Interviewer: The target is a fumarylacetoacetase-like C-terminal domain-containing protein from bacteria.
Target sequence: MKFITFDNHNGLNRLGLLQNSTHVIDINEASNGRLPSNMLELVERNDHYLPLIGELESLSTKDKGVYSLAEVKLKAPLPNPRSFRDFYAFEQHVKTARANRGLEMIPEWYEIPVFYFSNHLVMKGPEEPIKRPKNCEWLDYELEIACIIGKEGQNISREEADEYIFGYCILNDWSARDFQRKEMMVGLGPAKGKDFATSIGPYIVTSDELLEFASNKGFNLKMTAKVNGVLLSEGNMKDLFYSFAEMIERASNGVTLYPGEIIGSGTVGTGCLLELGQEIHRWLEPGDLVELEIENLGVLRNTIISG
Starting binder, a 66-residue minibinder: MSVFDGLNSPDKQEALQEAKDLFNDWIDKSKNLGEKAFEDFKDSIEGEVSDLVLQIIEILYELWMI

This is the structural model for those sequences.
């Protein structure tokens, strides 16, 4: 199933089930109020709701609560996540770090999947404008995958972890590289350089939809980024060095994870302008259109505006 | 007299400051900050600085890439 949050032009967030890539079922309306109207409630009780929602998949486009996807405004699918942990898990970046002689001083860098906490209050949806921060000149995108936690648990082994995943979406970890330049000198990890915005979407794809693509530590799903129609980044989710199961094992060690928490994969290799270099493409500017695409997860688009 | 006395290696705080200064100087002077340009930068200072300074510079770049 593919789930969205949308506005039907009345200023209210509604919960939708995508139908045939052309329509959306407002599941609260179609069920006469028996099903939830928001994503967080769905995710929190998904084992209860998903069987009931499955009965709606065959509705006619003329039935109550069915709308044309082209006529609604998409929002961040989960606009109010409970947390956001961003990992550093792709093979190219982990391998580069292991070849790095400086990390002989920090063996833990190689031995554990590392993450930082980010701002879960600044989720941006599809088509939502992204304000370049005041005094930021080095604005960047980061092409990532996120998983949504769908089951409460603590001390989750990697062998158990898949049952804790509700689904996946595209994540763009917008980065102010000039703000990060100062922050990294302190060595406390990224904070202000990421704090202003994170895009997710366009929808959450439930885990069952992706099982047939399982490959290596992830899924055989092509990942791309374009700026103003120019293809810049290319990668594949199968190139994860740490699986989401391994990330969950790390995150849940001594800590309870709750439904509605988000875990990001970190940037795929070649997945940002800093890595590519400014000879390939300049930093992002107001007016730029950034498009992230992952096979079976859709396309996440945002335009940069002046802060 | 020992071999370490003859090496004049900076302590950890001096190496940290040297690495920060070199890294910031590279950022200020470079037209390109990508991974290939960073490898060229490291090659250009290899043998000119201690292994500790190089190691710290590599850590700084990885932190920035996050």
């Amino acid at each position: 199933m593919k789930f969205i949050t949308f506005d039907n032009h009345n200023g209210l967030n509604r919960l939708g089930l995508l139908q045939n890539s052309t329509h959306v079922i407002d599941i609260n309306e179609a069920s006469n109020g028996r099903l939830p109207s928001n994503m967080l409630e769905l995710v929190e009780r998904n084992d209860h709701y998903l069987p009931l929602i499955g009965e709606l998949e065959s509705l006619s486009t003329k039935d109550k609560g069915v709308y044309s996807l082209a006529e609604v405004k998409l929002k961040a699918p989960l606009p109010n996540p409970r947390s956001f942990r961003d990992f550093y898990a792709f093979e190219q970046h982990v391998k580069t770090a292991r070849a790095n002689r400086g990390l002989e001083m920090i063996p833990e860098w190689y031995e554990i999947p590392v993450f930082y906490f980010s701002n879960h209050l600044v989720m941006k949806g599809p088509e939502e404008p992204i304000k370049r921060p005041k005094n930021c000149e080095w604005l960047d995108y980061e092409l990532e995958i996120a998983c949504i936690i769908g089951k409460e648990g603590q001390n989750i082994s990697r062998e158990e972890a898949d049952e804790y995943i509700f689904g996946y979406c595209i994540l763009n970890d917008w980065s102010a590289r000039d703000f990060q330049r100062k922050e990294m000198m302190v060595g406390l990890g990224p904070a202000k350089g990421k704090d202003f915005a994170t895009s997710i979407g366009p929808y959450i794809v439930t885990s069952d939809e992706l099982l047939e693509f399982a490959s290596n530590k992830g899924f055989n799903l092509k990942m791309t980024a374009k700026v103003n129609g120019v293809l810049l980044s290319e990668g594949n989710m199968k190139d994860l060095f740490y699986s989401f199961a391994e990330m969950i094992e790390r995150a849940s060690n001594g800590v309870t994870l709750y439904p509605g928490e988000i875990i990001g994969s970190g940037t795929v290799g070649t997945g940002c302008l800093l890595e590519l270099g400014q000879e390939i493409h300049r930093w992002l500017e107001p007016g730029d259109l950034v498009e992230l695409e992952i096979e079976n997860l859709g396309v996440l688009r945002n335009t940069i505006i002046s802060g | 007299m020992s071999v370490f006395d003859g090496l004049n290696s900076p302590d950890k705080q001096e190496a940290l400051q040297e690495a920060k200064d070199l890294f910031n100087d590279w950022i200020d002077k470079s037209k390109n900050l990508g991974e290939k340009a960073f490898e060229d930068f490291k090659d250009s200072i290899e043998g000119e600085v201690s292994d500790l300074v190089l190691q710290i510079i590599e850590i700084l770049y990885e932190l920035w890439m996050i």
No one has made or tested any binder discussed here; the structures are computed, and so are the effects on binding.
Could K20R cost the binder some of its grip on the target?

Designer: No, the predicted grip stays about as before, so the best design so far is still the starting one. K20, in helix 1, packs on the target's M185 and its side chain hydrogen-bonds to that residue's backbone. R20 keeps the packing but loses the hydrogen bond. Both side chains are long and positively charged, which may be why little changes.

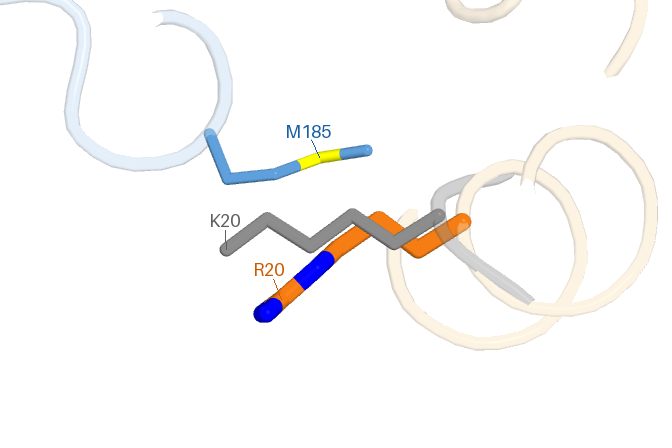
K20R beside the target's M185, with the old side chain in gray, the new one in orange and the target in blue. Each close-up shows one of several predicted models, with close polar atoms joined by dashes; the text counts only contacts that most of the models share.

Interviewer: After I27L, does the binder bind the target more or less avidly?

Designer: Less avidly, according to the prediction, so I27 stays. This helix 1 residue packs on the target's W138 and R181. L27 still packs on R181 but loses W138. The two side chains are equally greasy and equal in size, so the difference probably lies in shape. The binder's D51 also loses its salt bridge with the target's R101, which may contribute.

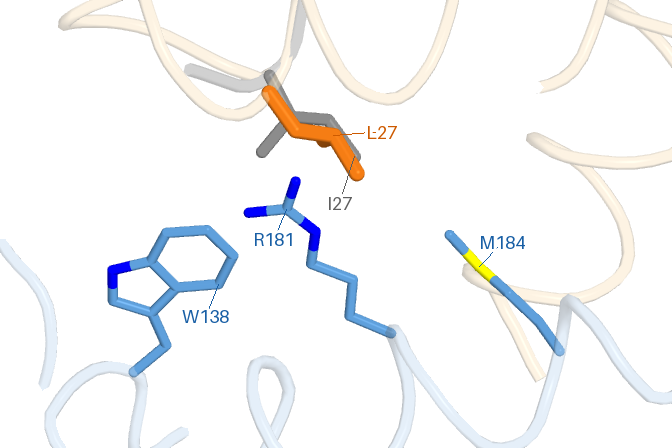
I27L near the target's W138, R181 and M184.

Interviewer: If I59L were the only difference from the best design so far, would binding remain the same?

Designer: Yes, it is predicted to remain about the same, and I59 is kept. I59, in helix 3, packs on the target's G102. L59 only grazes G102 and its neighbors N100, L103, M105 and I106. One greasy side chain replaces another of the same size, which fits the small effect. The D51 salt bridge with R101 disappears here too, so losing it need not be costly.

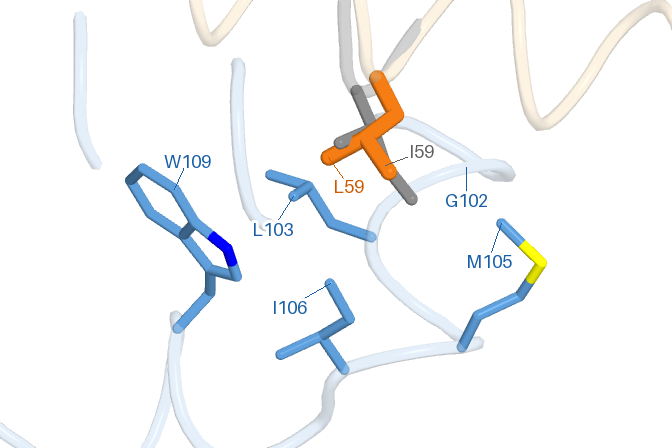
I59L near the target's G102, L103, M105, I106 and W109.

Interviewer: Evaluate the effect of F23W, N24Q, Y61G and M65W, made together, on the affinity of the binder for the target.

Designer: Affinity is predicted to decrease sharply, and none of the four edits is kept. In helix 1, W23 still packs on the target's M184 and M185 and adds R181. Q24 keeps a side-chain hydrogen bond to R181, but the one from the binder's backbone is gone. In helix 3, G61 gives up a light touch on L274, while W65 keeps L274 and trades E275 for H93. Many contacts survive, so they don't explain so large a drop, and no single edit can be blamed.

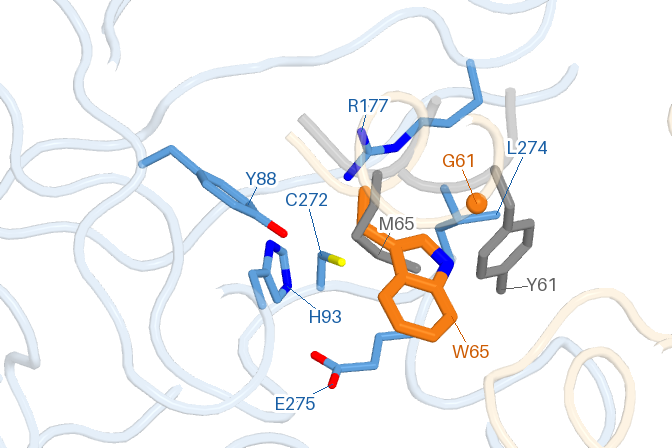
M65W and Y61G near the target's Y88, H93, R177, C272, L274 and E275.

Interviewer: Could L33Y, E35M, L52K and E58Q together cost the binder some of its grip?

Designer: No, the modelled grip stays about as before, and the best design so far is unchanged. In the loop after helix 1, Y33 swaps the target's W138 for W283 and keeps its backbone hydrogen bond to Q278. In helix 2, E35 sits near the target's E275, two negative charges together. M35 removes that clash, keeps the backbone pairing with E275 and also packs on H93 and V94. In helix 3, K52 loses M105, and Q58 loses all its contacts with N100, R101 and G102. The gains around position 35 may offset those losses.

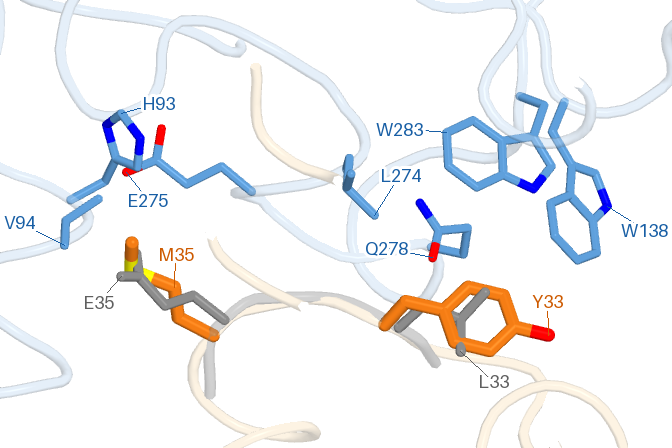
L33Y and E35M near the target's H93, V94, W138, L274, E275, Q278 and W283.

Interviewer: After N24Q, D51Q, E58V and W64Q, does the binder bind more or less avidly?

Designer: Far less avidly, by the prediction, so all four original residues stay. The mutant has no reliable modelled pose, so its new contacts can't be read. What was at stake is clearer. N24 hydrogen-bonds to the target's R181, D51 forms a salt bridge with R101, and E58 holds N100, R101 and G102. W64, in helix 3, packs on W138, R177, Q180, M184 and L274, and hydrogen-bonds to R177. Glutamine is smaller and not aromatic, so it may fill that site poorly, but this mutant can't isolate W64Q.

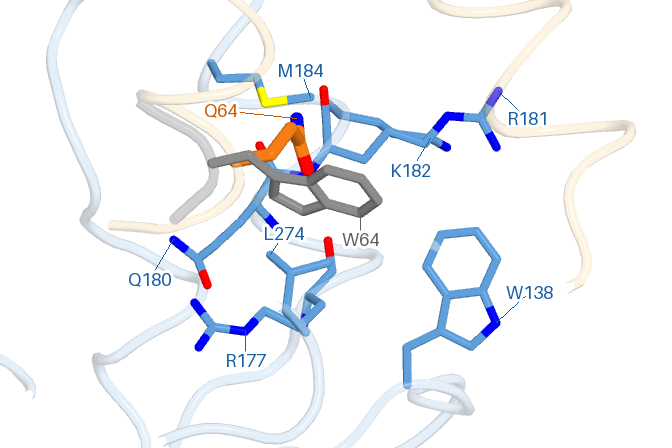
W64Q laid onto the earlier design's pose, near the target's W138, R177, Q180, R181, K182, M184 and L274.

Interviewer: If N32D were the only difference from the best design so far, would binding remain the same?

Designer: No, it is predicted to increase, and D32 is carried forward. N32 lies in the loop after helix 1, packing on the target's G277 and E279, with a side-chain hydrogen bond to the backbone of Q278. D32 keeps all of that and adds a hydrogen bond to the backbone of E279. Its negative charge also sits close to E279's, which should be unfavorable. The extra hydrogen bond may outweigh that repulsion.

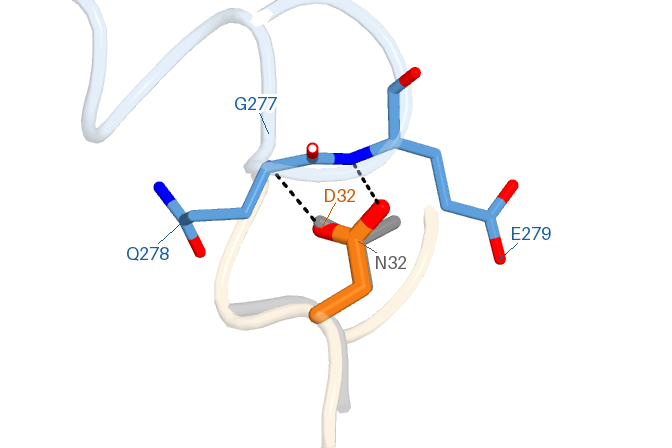
N32D near the target's G277, Q278 and E279.

Interviewer: Evaluate the effect of K29N, E35A, K42M and I59M together on the affinity.

Designer: Affinity is predicted to increase, and all four edits join D32 in the best design so far. N29, in helix 1, has no steady target contact, just like K29. In helix 2, A35 keeps the backbone pairing with the target's E275 and packs on it, without E35's matching negative charge. M42 now packs on R101, which K42 did not. In helix 3, M59 trades G102 for I106. Nearby, F38 gains packing on V94, and E39 gains packing on A97 and a backbone hydrogen bond to R101. Losing like charges near E275 and R101 may help, but the four edits share the credit.

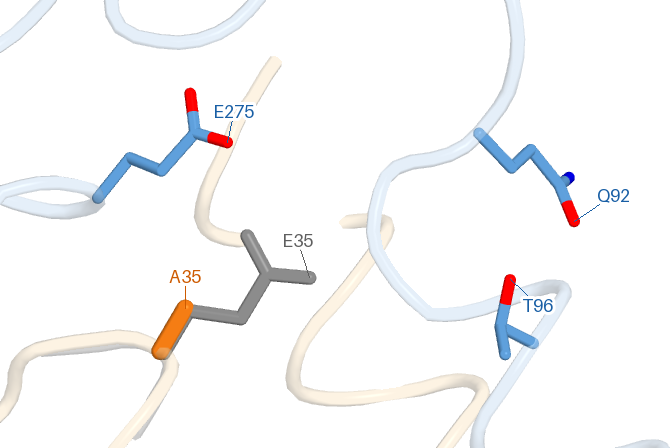
E35A near the target's Q92, T96 and E275.

Interviewer: Could K31D cost the binder some of its grip?

Designer: No, the grip is expected to stay about as before, and K31 is kept. This loop residue only brushes the target's Q278, and D31 does the same. Even a reversed charge seems to matter little where there is so little contact.

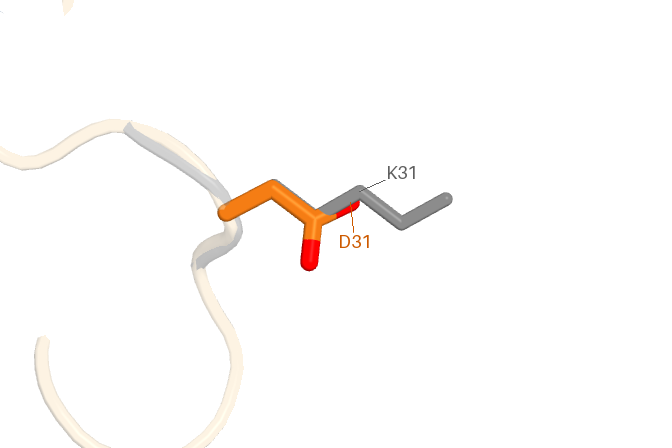
K31D, with no target residue close enough to be drawn.

Interviewer: After F23M, does the binder bind more or less avidly?

Designer: Apparently neither; predicted binding looks about the same, and F23 stays. In helix 1, F23 packs on the target's M184 and M185, while M23 keeps only M185. Elsewhere, E46 loses a salt bridge with R101, and E62 loses hydrogen bonds to the backbones of H93 and V94. Methionine is also large and greasy, which may be why it serves here.

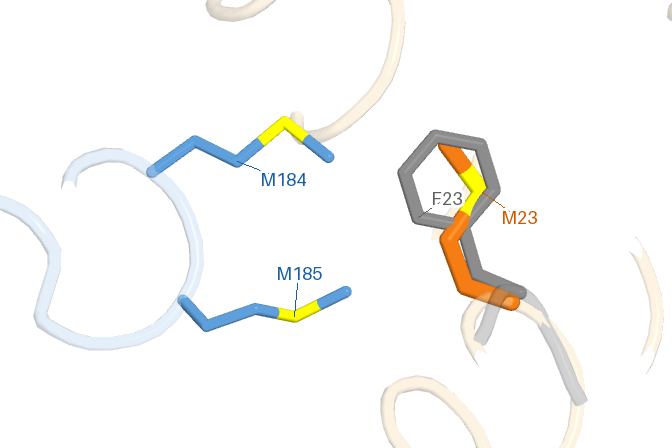
F23M near the target's M184 and M185.

Interviewer: If K12Q were the only difference from the best design so far, would binding remain the same?

Designer: Yes, about the same, as far as the prediction shows, and K12 stays. Position 12, in helix 1, has no steady target contact with either residue, so losing its charge probably costs little. A few contacts shift elsewhere: V3 gains a backbone pairing with the target's G187, while E58 loses a salt bridge with R98.

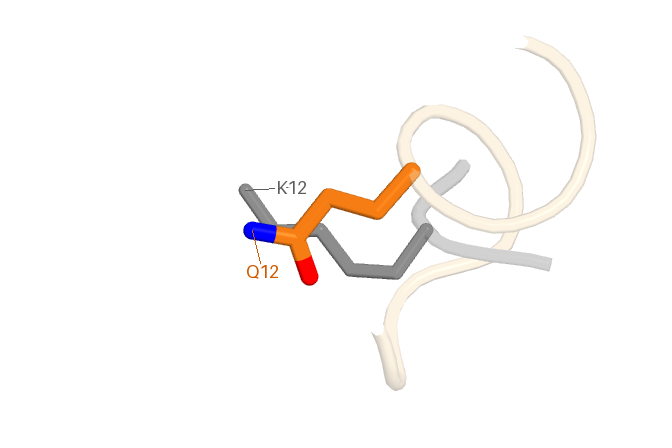
K12Q, with no target residue close enough to be drawn.

Interviewer: Evaluate the effect of D32H on the affinity.

Designer: Affinity is predicted to decrease sharply, so D32 stays. H32 still packs on the target's E279 and hydrogen-bonds to its backbone, but it loses the packing on G277 and the hydrogen bond to the backbone of Q278. The larger ring may fit this spot poorly. E39 and E46 also lose bonds to R101, yet the contacts don't fully explain the size of the drop.

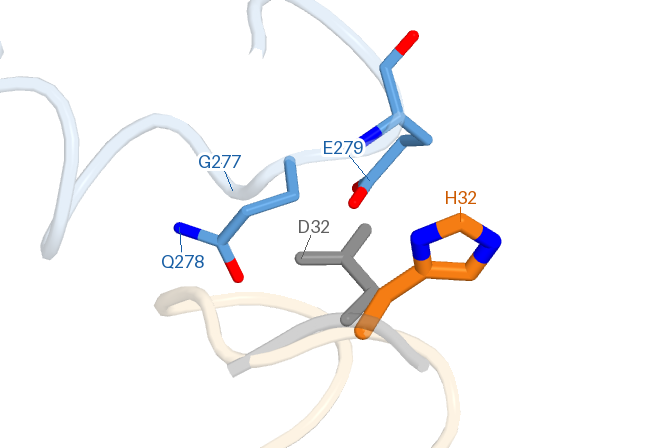
D32H near the target's G277, Q278 and E279.

Interviewer: Could A35K, L60F, E62P and L63K together cost the binder some of its grip?

Designer: Yes, the predicted grip loosens greatly, and none of them is kept. Again there is no dependable pose, so only the old contacts can be described. A35 pairs with the target's E275, L60 packs on M185, and L63 lightly touches Q180 and M184. E62, in helix 3, hydrogen-bonds to Y88 and to the backbones of H93 and V94. Proline can't replace those polar side-chain bonds, which may contribute, but the four edits can't be separated.

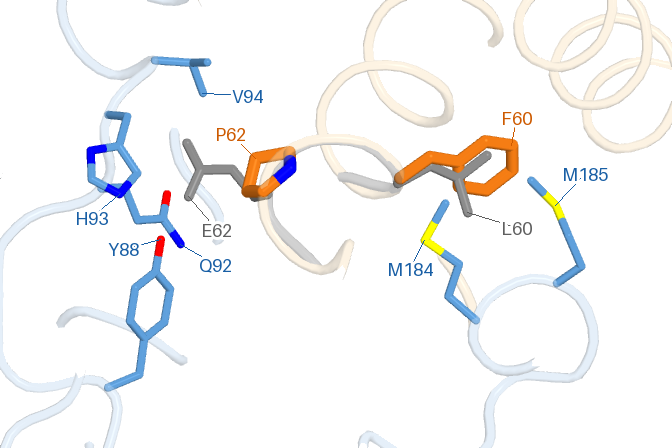
E62P and L60F laid onto the earlier design's pose, near the target's Y88, Q92, H93, V94, M184 and M185.

Interviewer: After D32G, does the binder bind more or less avidly?

Designer: Less avidly, the prediction says, and D32 stays. Glycine has no side chain, so the hydrogen bond to the backbone of the target's Q278 goes, as does the packing on G277 and E279. Only a faint touch on Q278 remains. That loss is the likeliest reason, though F38 also loses V94.

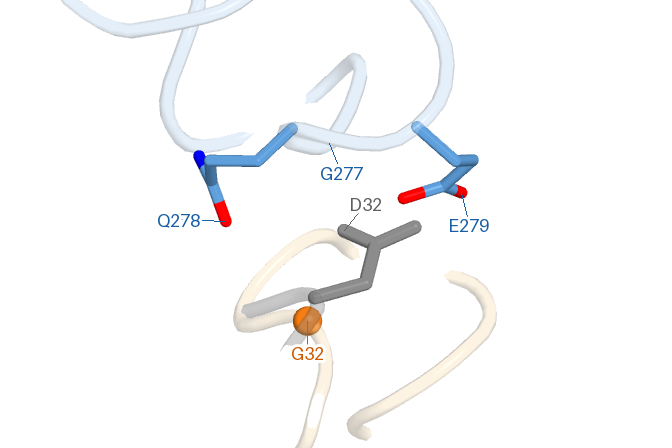
D32G near the target's G277, Q278 and E279.

Interviewer: If V53T were the only difference from the best design so far, would binding remain the same?

Designer: Yes, it is predicted to remain about the same, and V53 is kept. Position 53, in helix 3, has no steady target contact before or after, so the added polarity has little to disturb. F38's packing on V94 and E46's salt bridge with R101 vanish in this model, seemingly without much cost.

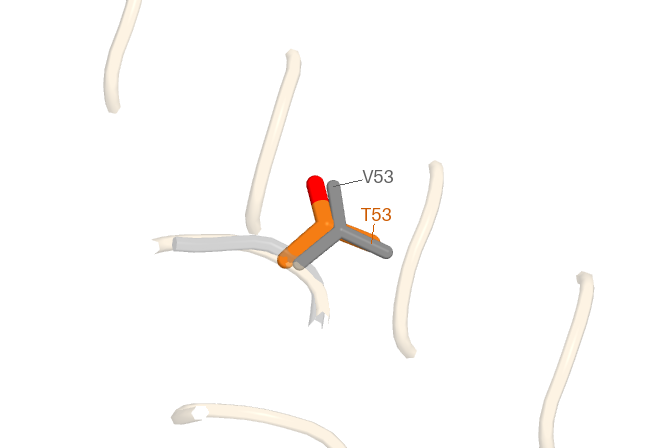
V53T, with no target residue close enough to be drawn.

Interviewer: Evaluate the effect of F23Y, L33I, F38E and E62Y together on the affinity.

Designer: Affinity is predicted to decrease, and the best design so far stands. Y23 keeps the target's M184 but loses M185. I33 keeps W138 and gains L274 and W283. E38, in helix 2, loses V94. Y62 packs on Y88, V94, I106 and W109, but E62's side-chain hydrogen bonds to Y88 and to the backbones of H93 and V94 are gone. The added aromatic packing may not repay those polar losses, though no one edit can be singled out.

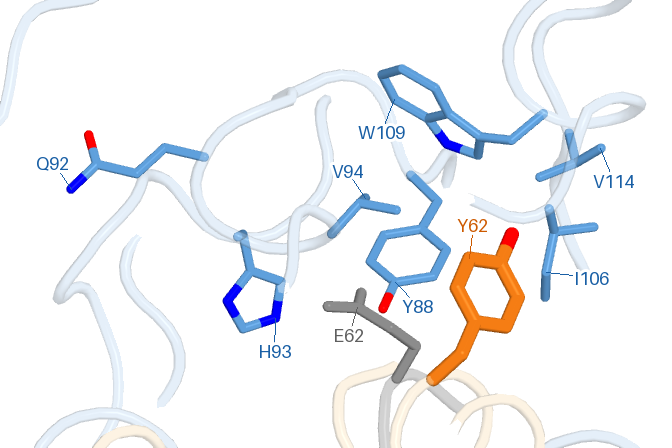
E62Y near the target's Y88, Q92, H93, V94, I106, W109 and V114.

Interviewer: Which design is the best overall?

Designer: The one carrying N32D, K29N, E35A, K42M and I59M, which is predicted to bind better than the start.
Final binder: MSVFDGLNSPDKQEALQEAKDLFNDWIDNSKDLGAKAFEDFMDSIEGEVSDLVLQIIEMLYELWMI

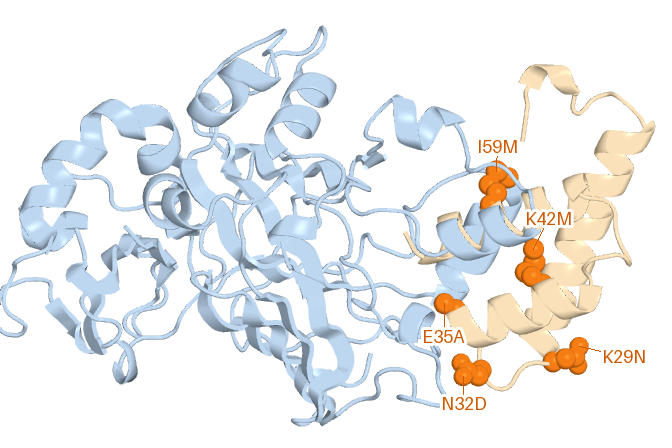
The whole final complex, with the target in pale blue, the binder in pale orange and the side chains that differ from the start as orange spheres.

Interviewer: So what does this target want from a binder?

Designer: The clearest lesson is at position 32, facing the target's G277, Q278 and E279. The predictions favor a small, acidic aspartate there over asparagine, histidine or glycine, each compared singly. At position 27, against W138 and R181, they favor isoleucine over leucine. Position 23 wants a large greasy side chain against M184 and M185; phenylalanine and methionine look equivalent.

Other lessons are less certain. W64 has the broadest set of contacts, so a large aromatic is the sensible choice, though it was replaced only alongside other edits. The same caution applies to E62, which offers polar bonds to Y88, H93 and V94. The target's R101 and R181 suit acidic partners: E39, D43, E46 and E58 reach R101, and D28 reaches R181. Single salt bridges to R101 can vanish without a clear predicted cost, however. Near E275, a neutral residue at position 35 avoids like charges, but alanine's benefit came within a group of edits.

The predictions advise against bulk or an absent side chain at position 32, and against changing several contact residues at once. Positions 12, 31 and 53 look tolerant of the changes tried, as does position 20 for lysine to arginine.